# A nanobody against a Hyphomicrobiales carph-isopro domain-containing protein

The nanobody covers a patch of helices and adjoining loop on its target, a carph-isopro domain-containing protein from Hyphomicrobiales.

Target sequence: MDTVSDIFDALNGPAAIARALDVKPSTASEMKRRGAIPGEYWAQLVEHARSVGCEEISYELIARIHAKAKGRLPPSMMAEEMSA

Starting nanobody: DVQLVESGGGLVQAGGSLRVSCAASGRTSDISAMGWFRQAPGKEREFVAAIILSIGNTYYADSVKGRFTISRDSAKNTVYLQMNSLKPEDTAVYYCAAREPGSGGPLSDLDAYQYWGQGTQVTVSS

The predicted pose of the binder on its target:
């Protein structure tokens, strides 16, 4: 599992994720289109994945996918890591 | 047009258990999720747990995970918070909250909730 789109496919698409995060369908579709899930939703996403037996979707996996999508460490990404 | 009433608070010894309830009335079809928040004296109100009513998914603050369970009745008009292995730091006023569909933001964001109960006091003695 290498992309945000792979997460969406594993969890049965944008409509199912919209229900799981309690957001509008358009919000979930935009996450998929942009290949980015805002960090504020990661806890809900992990809990949903566990509830449907998809335990490979963890915080570590989501973070790795987002880091890989960047391909490089931009200054803002480096600043976030330093402040943690 | 949605009213939330908490009940079941009280005094309990550390290590004990307590169940609080939240009954929703009014336009309950306008609610997509319900949650519990708590406020200890001198502290800000903080997220405890939430449930998405349509699918039954639950979410918990890290501080209560494994000890607290949020649930609902079959009519989806009442939610419960079962609190086990209680600690003195769990002492707070517990508030029930509800939000409408499309409110946006994560379930842990108290600004995403439009309806609030009056709160019920839970006191955990050492």
């Amino acid at each position: 599992m290498d992309t945000v789109s792979d997460i969406f496919d594993a969890l049965n698409g944008p409509a199912a994720i919209a229900r799981a995060l309690d957001v509008k369908p358009s919000t979930a579709s935009e996450m998929k289109r942009r290949g980015a899930i805002p960090g504020e939703y990661w806890a809900q996403l992990v809990e949903h994945a566990r509830s449907v037996g998809c335990e490979e979707i963890s915080y570590e996996l989501i973070a790795r996918i987002h880091a890989k999508a960047k391909g490089r460490l931009p200054p803002s990404m480096m600043a976030e890591e330093m402040s943690a | 047009d949605v009213q939330l009433v908490e009940s079941g608070g009280g005094l309990v010894q550390a290590g004990g258990s307590l169940r609080v309830s939240c009954a929703a009335s009014g336009r309950t079809s306008d609610i997509s999720a319900m949650g519990w928040f708590r406020q200890a004296p001198g502290k800000e109100r903080e997220f405890v747990a939430a449930i998405i009513l349509s699918i039954g998914n639950t979410y918990y603050a890290d501080s209560v995970k494994g000890r607290f369970t949020i649930s609902r009745d079959s009519a989806k008009n009442t939610v419960y918070l079962q609190m086990n292995s209680l600690k003195p730091e769990d002492t707070a006023v517990y508030y029930c909250a509800a939000r409408e569909p499309g409110s946006g933001g994560p379930l842990s964001d108290l600004d995403a909730y439009q309806y609030w109960g009056q709160g019920t006091q839970v006191t955990v003695s050492s």

Initially, the binder's CDR1 meets target Asp22, CDR2 spans target Arg19 to Asp22 and Ala43 to His48, and CDR3 reaches target Asp22, Glu40, Tyr41 and Gln44. Numbering is sequential along each chain, and residues belong to the binder unless marked as the target's.

Every structure and change in binding here comes from computation, not measurement. Each round alters the parent, the best design so far.

## CDR2 and its flanking loops

Judge Tyr59→Gln + Pro106→Phe: does binding drop?

Prediction: Yes, it drops sharply. In the parent, Tyr59 rests against target Ala43, Gln44 and Glu47, and Pro106 against target Glu40. The variant has no reliable placement, and either substitution could be responsible.

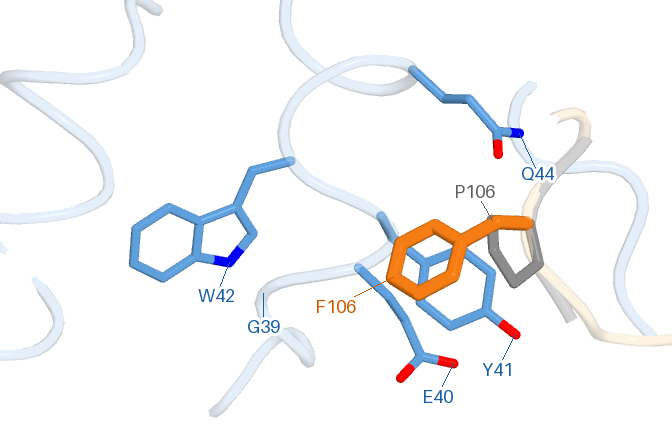
Pro106→Phe overlaid on the parent's pose near target Glu40 and Tyr41, with the old side chain gray, the new one orange and target residues blue. Each close-up shows one of several predicted models, with close polar atoms joined by dashes; the text counts only contacts that most of the models share.

Does Ser32→Arg + Ile52→Val gain or lose affinity relative to the parent?

Prediction: It loses a great deal. Ser32 hydrogen-bonds to target Asp22, and Ile52 lies against target Ala20 and Asp22. No dependable complex emerges once both change, even though arginine's charge complements aspartate's.

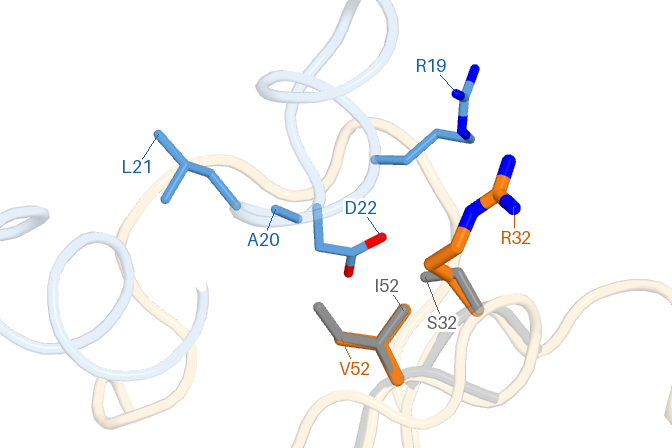
Ser32→Arg + Ile52→Val overlaid on the parent's pose near target Ala20 and Asp22.

Rank Ile52→Pro + Gly104→Leu against the parent: which binds more strongly?

Prediction: The parent, by far. Proline replaces a packing side chain, while leucine replaces a glycine that grazes target Tyr41. Either could distort its loop, which may explain why the variant's position is uncertain.

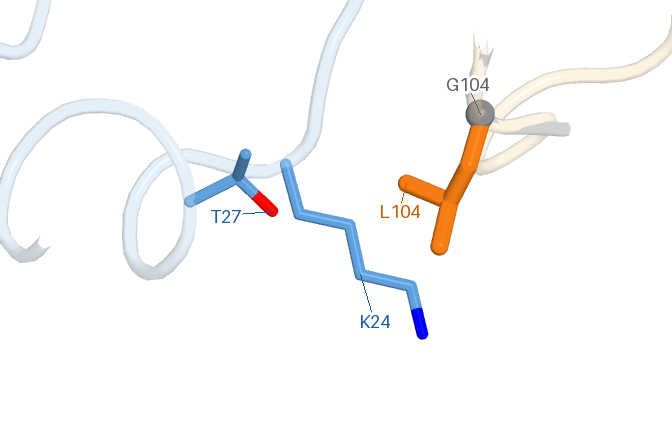
Gly104→Leu overlaid on the parent's pose near target Lys24 and Thr27.

Does Ile52→Thr + Asp111→Asn give the target a stronger partner?

Prediction: No, a much weaker one, with no settled binding mode. Asp111 has no lasting target contact, so lost Ile52 packing is a plausible cause, though this round does not isolate it.

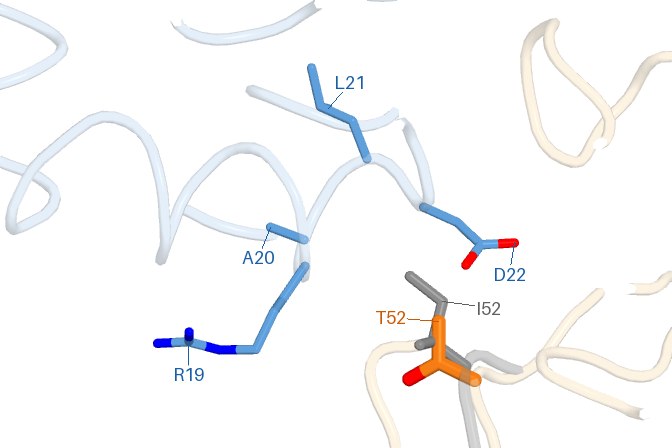
Ile52→Thr overlaid on the parent's pose near target Ala20 and Asp22.

Were the binder to carry Tyr59→His, how would it fare?

Prediction: Likely better than the parent. Histidine keeps the packing against target Ala43, Gln44 and Glu47 and adds a hydrogen bond to that glutamate, suggesting that a smaller, polar ring suits this spot. Elsewhere, Pro106 gains contact with target Tyr41, while Ile52 loses target Ala20. His59 is carried forward.

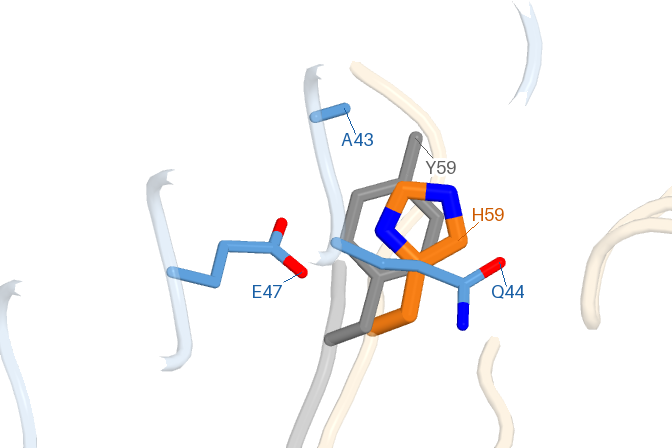
Tyr59→His beside target Ala43, Gln44 and Glu47.

## Around target Arg19 and Asp22

Which way does affinity move with Ala33→Ser + Ser54→Asp?

Prediction: Upward. Ala33 only brushes target Asp22, whereas serine hydrogen-bonds to it. Position 54, previously without steady contact, now brings a negative charge just within reach of target Arg19. Either could help, and both enter the parent.

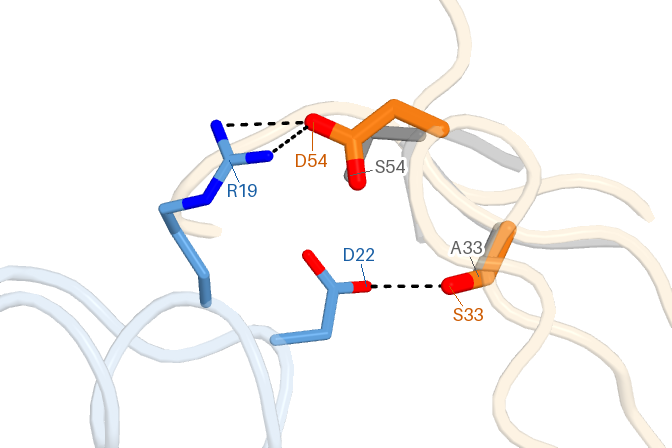
Ala33→Ser + Ser54→Asp beside target Arg19 and Asp22.

Consider Ser33→Asn: does binding drop?

Prediction: Yes, steeply. Serine's hydrogen bond to target Asp22 gives way to an ill-defined complex. Asparagine can also donate hydrogen bonds, so its size or geometry is the likelier problem.

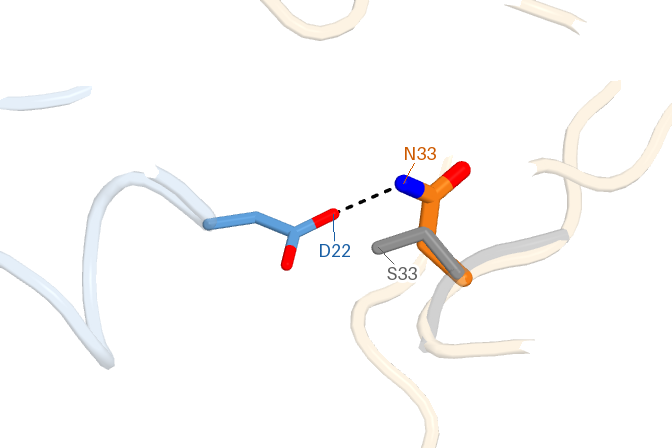
Ser33→Asn beside target Asp22.

Is affinity gained or lost with Asp54→Gln + Leu107→His?

Prediction: Much is lost. In the parent, Asp54 skims target Arg19, while Leu107 holds target Gln44 through packing and a backbone hydrogen bond. The variant cannot be placed reliably, leaving its contacts unknown.

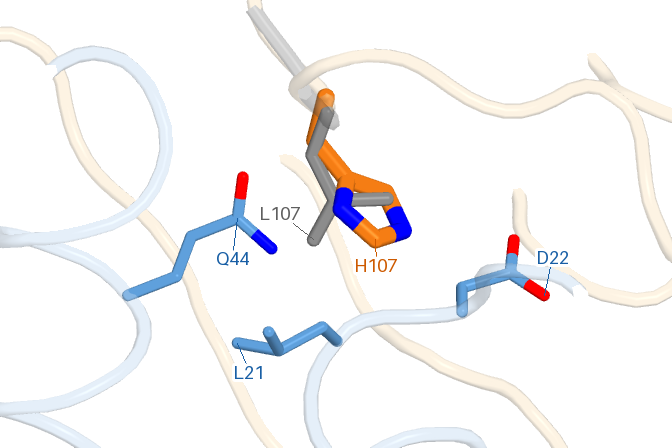
Leu107→His overlaid on the parent's pose near target Leu21, Asp22 and Gln44.

Which binds more strongly, the parent or the variant with Asp54→Gln alone?

Prediction: Neither; they look equivalent. The faint contact with target Arg19 disappears at no evident cost, which points to Leu107→His as the damaging substitution in the previous round. The parent keeps Asp54.

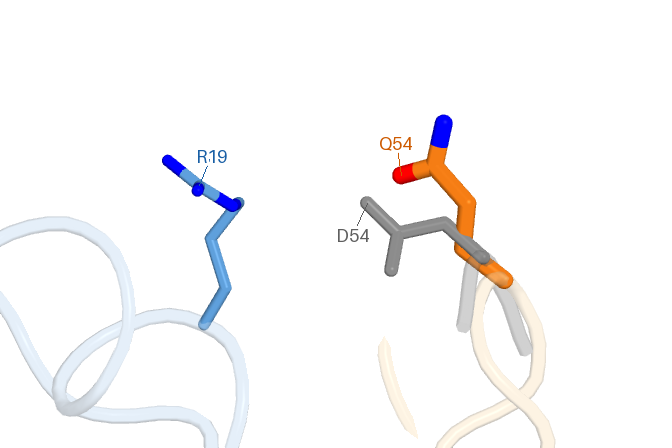
Asp54→Gln beside target Arg19.

Does Ser33→Asp + Asn57→Met make a stronger partner than the parent?

Prediction: No, a far weaker one that finds no convincing fit. Aspartate may repel target Asp22, to which Ser33 hydrogen-bonds. Methionine cannot reproduce Asn57's hydrogen bonds to target His48 and the target Ala20 backbone. The two effects cannot be separated.

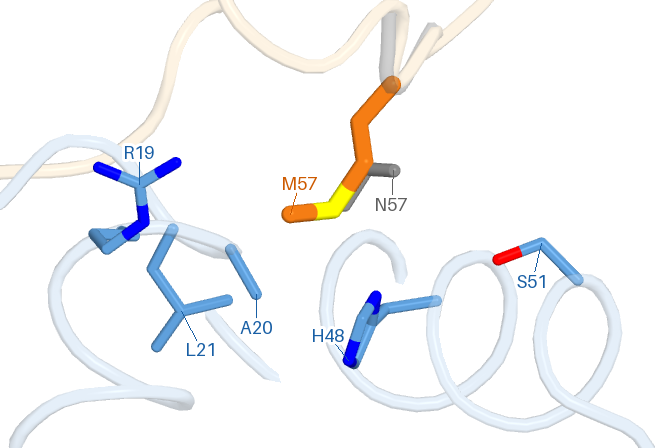
Asn57→Met overlaid on the parent's pose near target Ala20 and His48.

## Along target Glu40 to Glu47

How would a binder carrying His59→Tyr + Ser108→Tyr fare?

Prediction: Likely worse than the parent. Tyr59 still packs but trades the hydrogen bond to target Glu47 for one to the target Ala20 backbone, which Asn57 loses. Tyr108 bonds to the target Glu40 backbone, where serine has no steady contact. Ile52 shifts from target Leu21 to target Ala20, and Pro106 loses target Tyr41. Reversing the earlier histidine gain probably contributes.

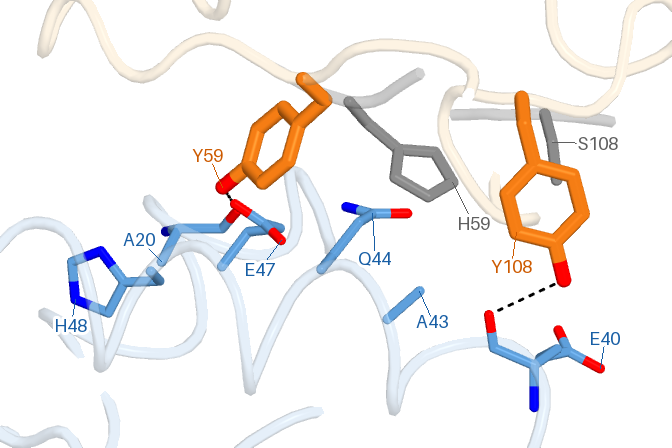
His59→Tyr + Ser108→Tyr beside target Ala20, Glu40, Gln44 and Glu47.

In which direction does Pro106→Ile move affinity?

Prediction: Far downward. Proline nestles against target Glu40 and Tyr41, whereas isoleucine yields no trustworthy arrangement. Hydrophobicity alone apparently cannot replace the ring's shape or its restraint on the backbone.

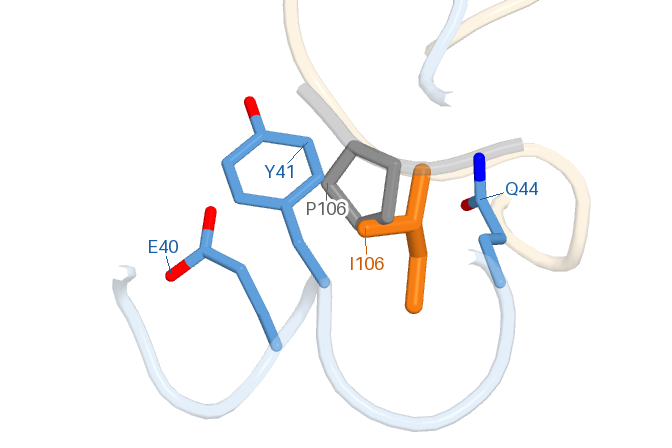
Pro106→Ile beside target Glu40, Tyr41 and Gln44.

Judge Pro106→Arg: does binding fall?

Prediction: Yes, it falls heavily. Arginine could in principle pair with target Glu40, yet no clear binding mode replaces proline's packing. Shape again seems to matter most.

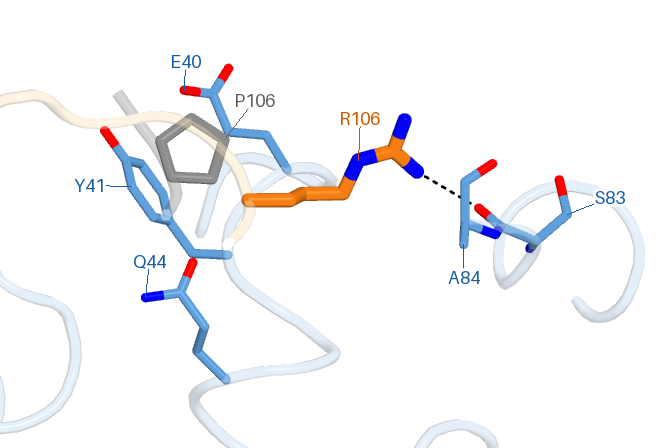
Pro106→Arg beside target Glu40, Tyr41 and Gln44.

Does Ser108→Tyr + Leu110→Ile lose or gain affinity?

Prediction: It gains affinity. Neither original residue steadily touches the target. Afterward, Tyr108 only grazes target Glu40 and Ile110 remains unengaged, so the contacts do not explain the gain. Both substitutions are carried forward.

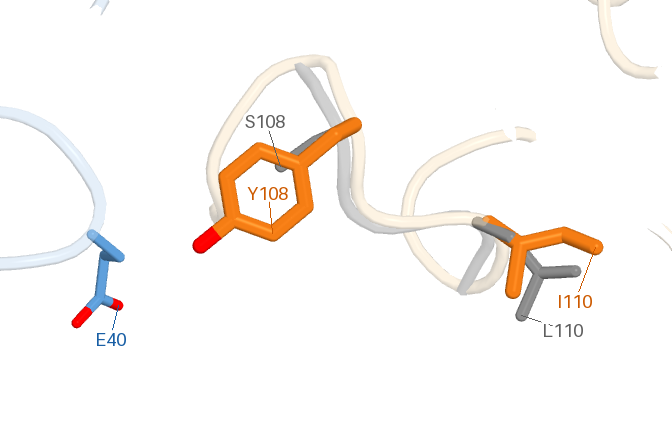
Ser108→Tyr + Leu110→Ile with target Glu40.

Rank Tyr108→Asp against the parent: which binds more tightly?

Prediction: The parent, by a wide margin. The light contact with target Glu40 vanishes and the binder shifts position. Repulsion between the two acids is a reasonable inference, since neutral serine and tyrosine are both tolerated.

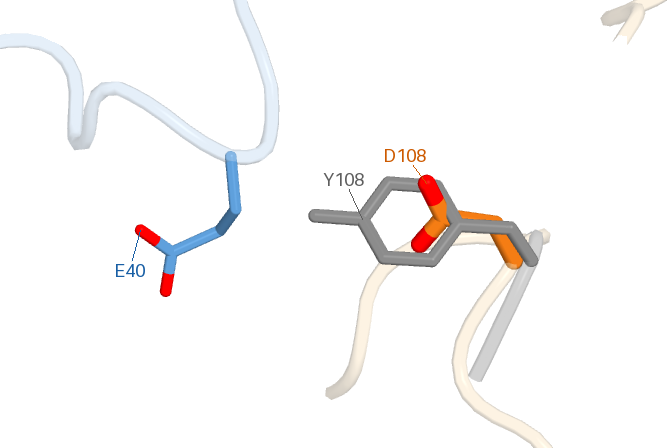
Tyr108→Asp with target Glu40.

## At target Gln44 and Asp22

Does Leu107→Phe offer the target a stronger partner?

Prediction: No, a much weaker one. Leucine packs against target Gln44 and hydrogen-bonds to it through the backbone, while phenylalanine leaves the complex unresolved. As with histidine, an aromatic ring may not fit here.

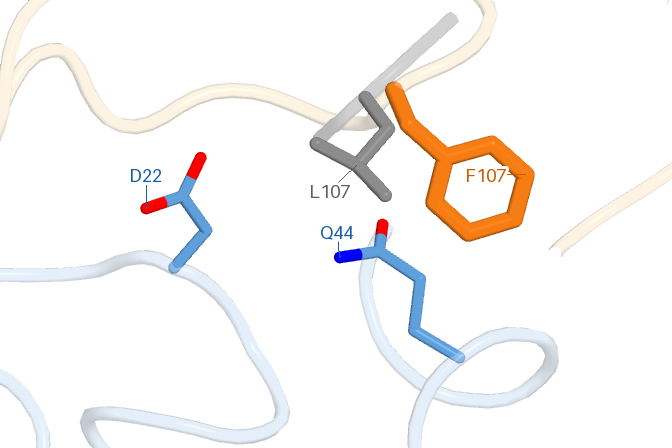
Leu107→Phe beside target Asp22 and Gln44.

Were the binder to carry Ser32→Lys, how would it compare?

Prediction: Likely far worse than the parent. The hydroxyl that bonds to target Asp22 is gone, and no credible placement remains. A long side chain probably crowds this site despite its complementary charge, consistent with the earlier arginine variant.

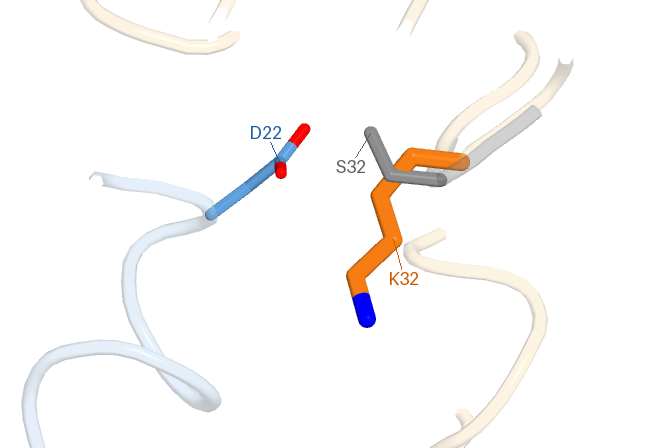
Ser32→Lys beside target Asp22.

## The whole interface

The best design carries Ala33→Ser + Ser54→Asp + Tyr59→His + Ser108→Tyr + Leu110→Ile. It is predicted to bind far better than the starting nanobody, with moderate confidence in the modelled interface.

Final sequence: DVQLVESGGGLVQAGGSLRVSCAASGRTSDISSMGWFRQAPGKEREFVAAIILDIGNTHYADSVKGRFTISRDSAKNTVYLQMNSLKPEDTAVYYCAAREPGSGGPLYDIDAYQYWGQGTQVTVSS

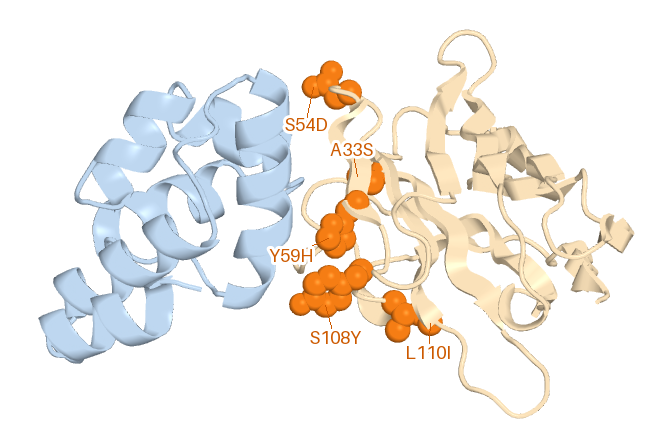
The final complex, with the target pale blue, the binder pale orange and side chains that differ from the start as orange spheres.

The predictions favor small hydrogen-bond donors, Ser32 and Ser33, around target Asp22, alongside a salt bridge from Arg99. Nonpolar Ile52 and Ile55 cover target Ala20 to Asp22, while Asn57's amide links target Ala20 and His48. At position 59, they prefer histidine, which both packs against and hydrogen-bonds to target Glu47.

In CDR3, they favor Pro106 against target Glu40 and Tyr41 and aliphatic Leu107 against target Gln44, with backbone hydrogen bonds from Gly105 and Leu107. Tyr108 and Ile110 help as a pair, and position 54 accepts aspartate or glutamine. The predictions argue against larger residues at 32 and 33, replacing Pro106, aromatic rings at 107 and an acid at 108. Changing Ile52 also looks risky, though it is never altered alone.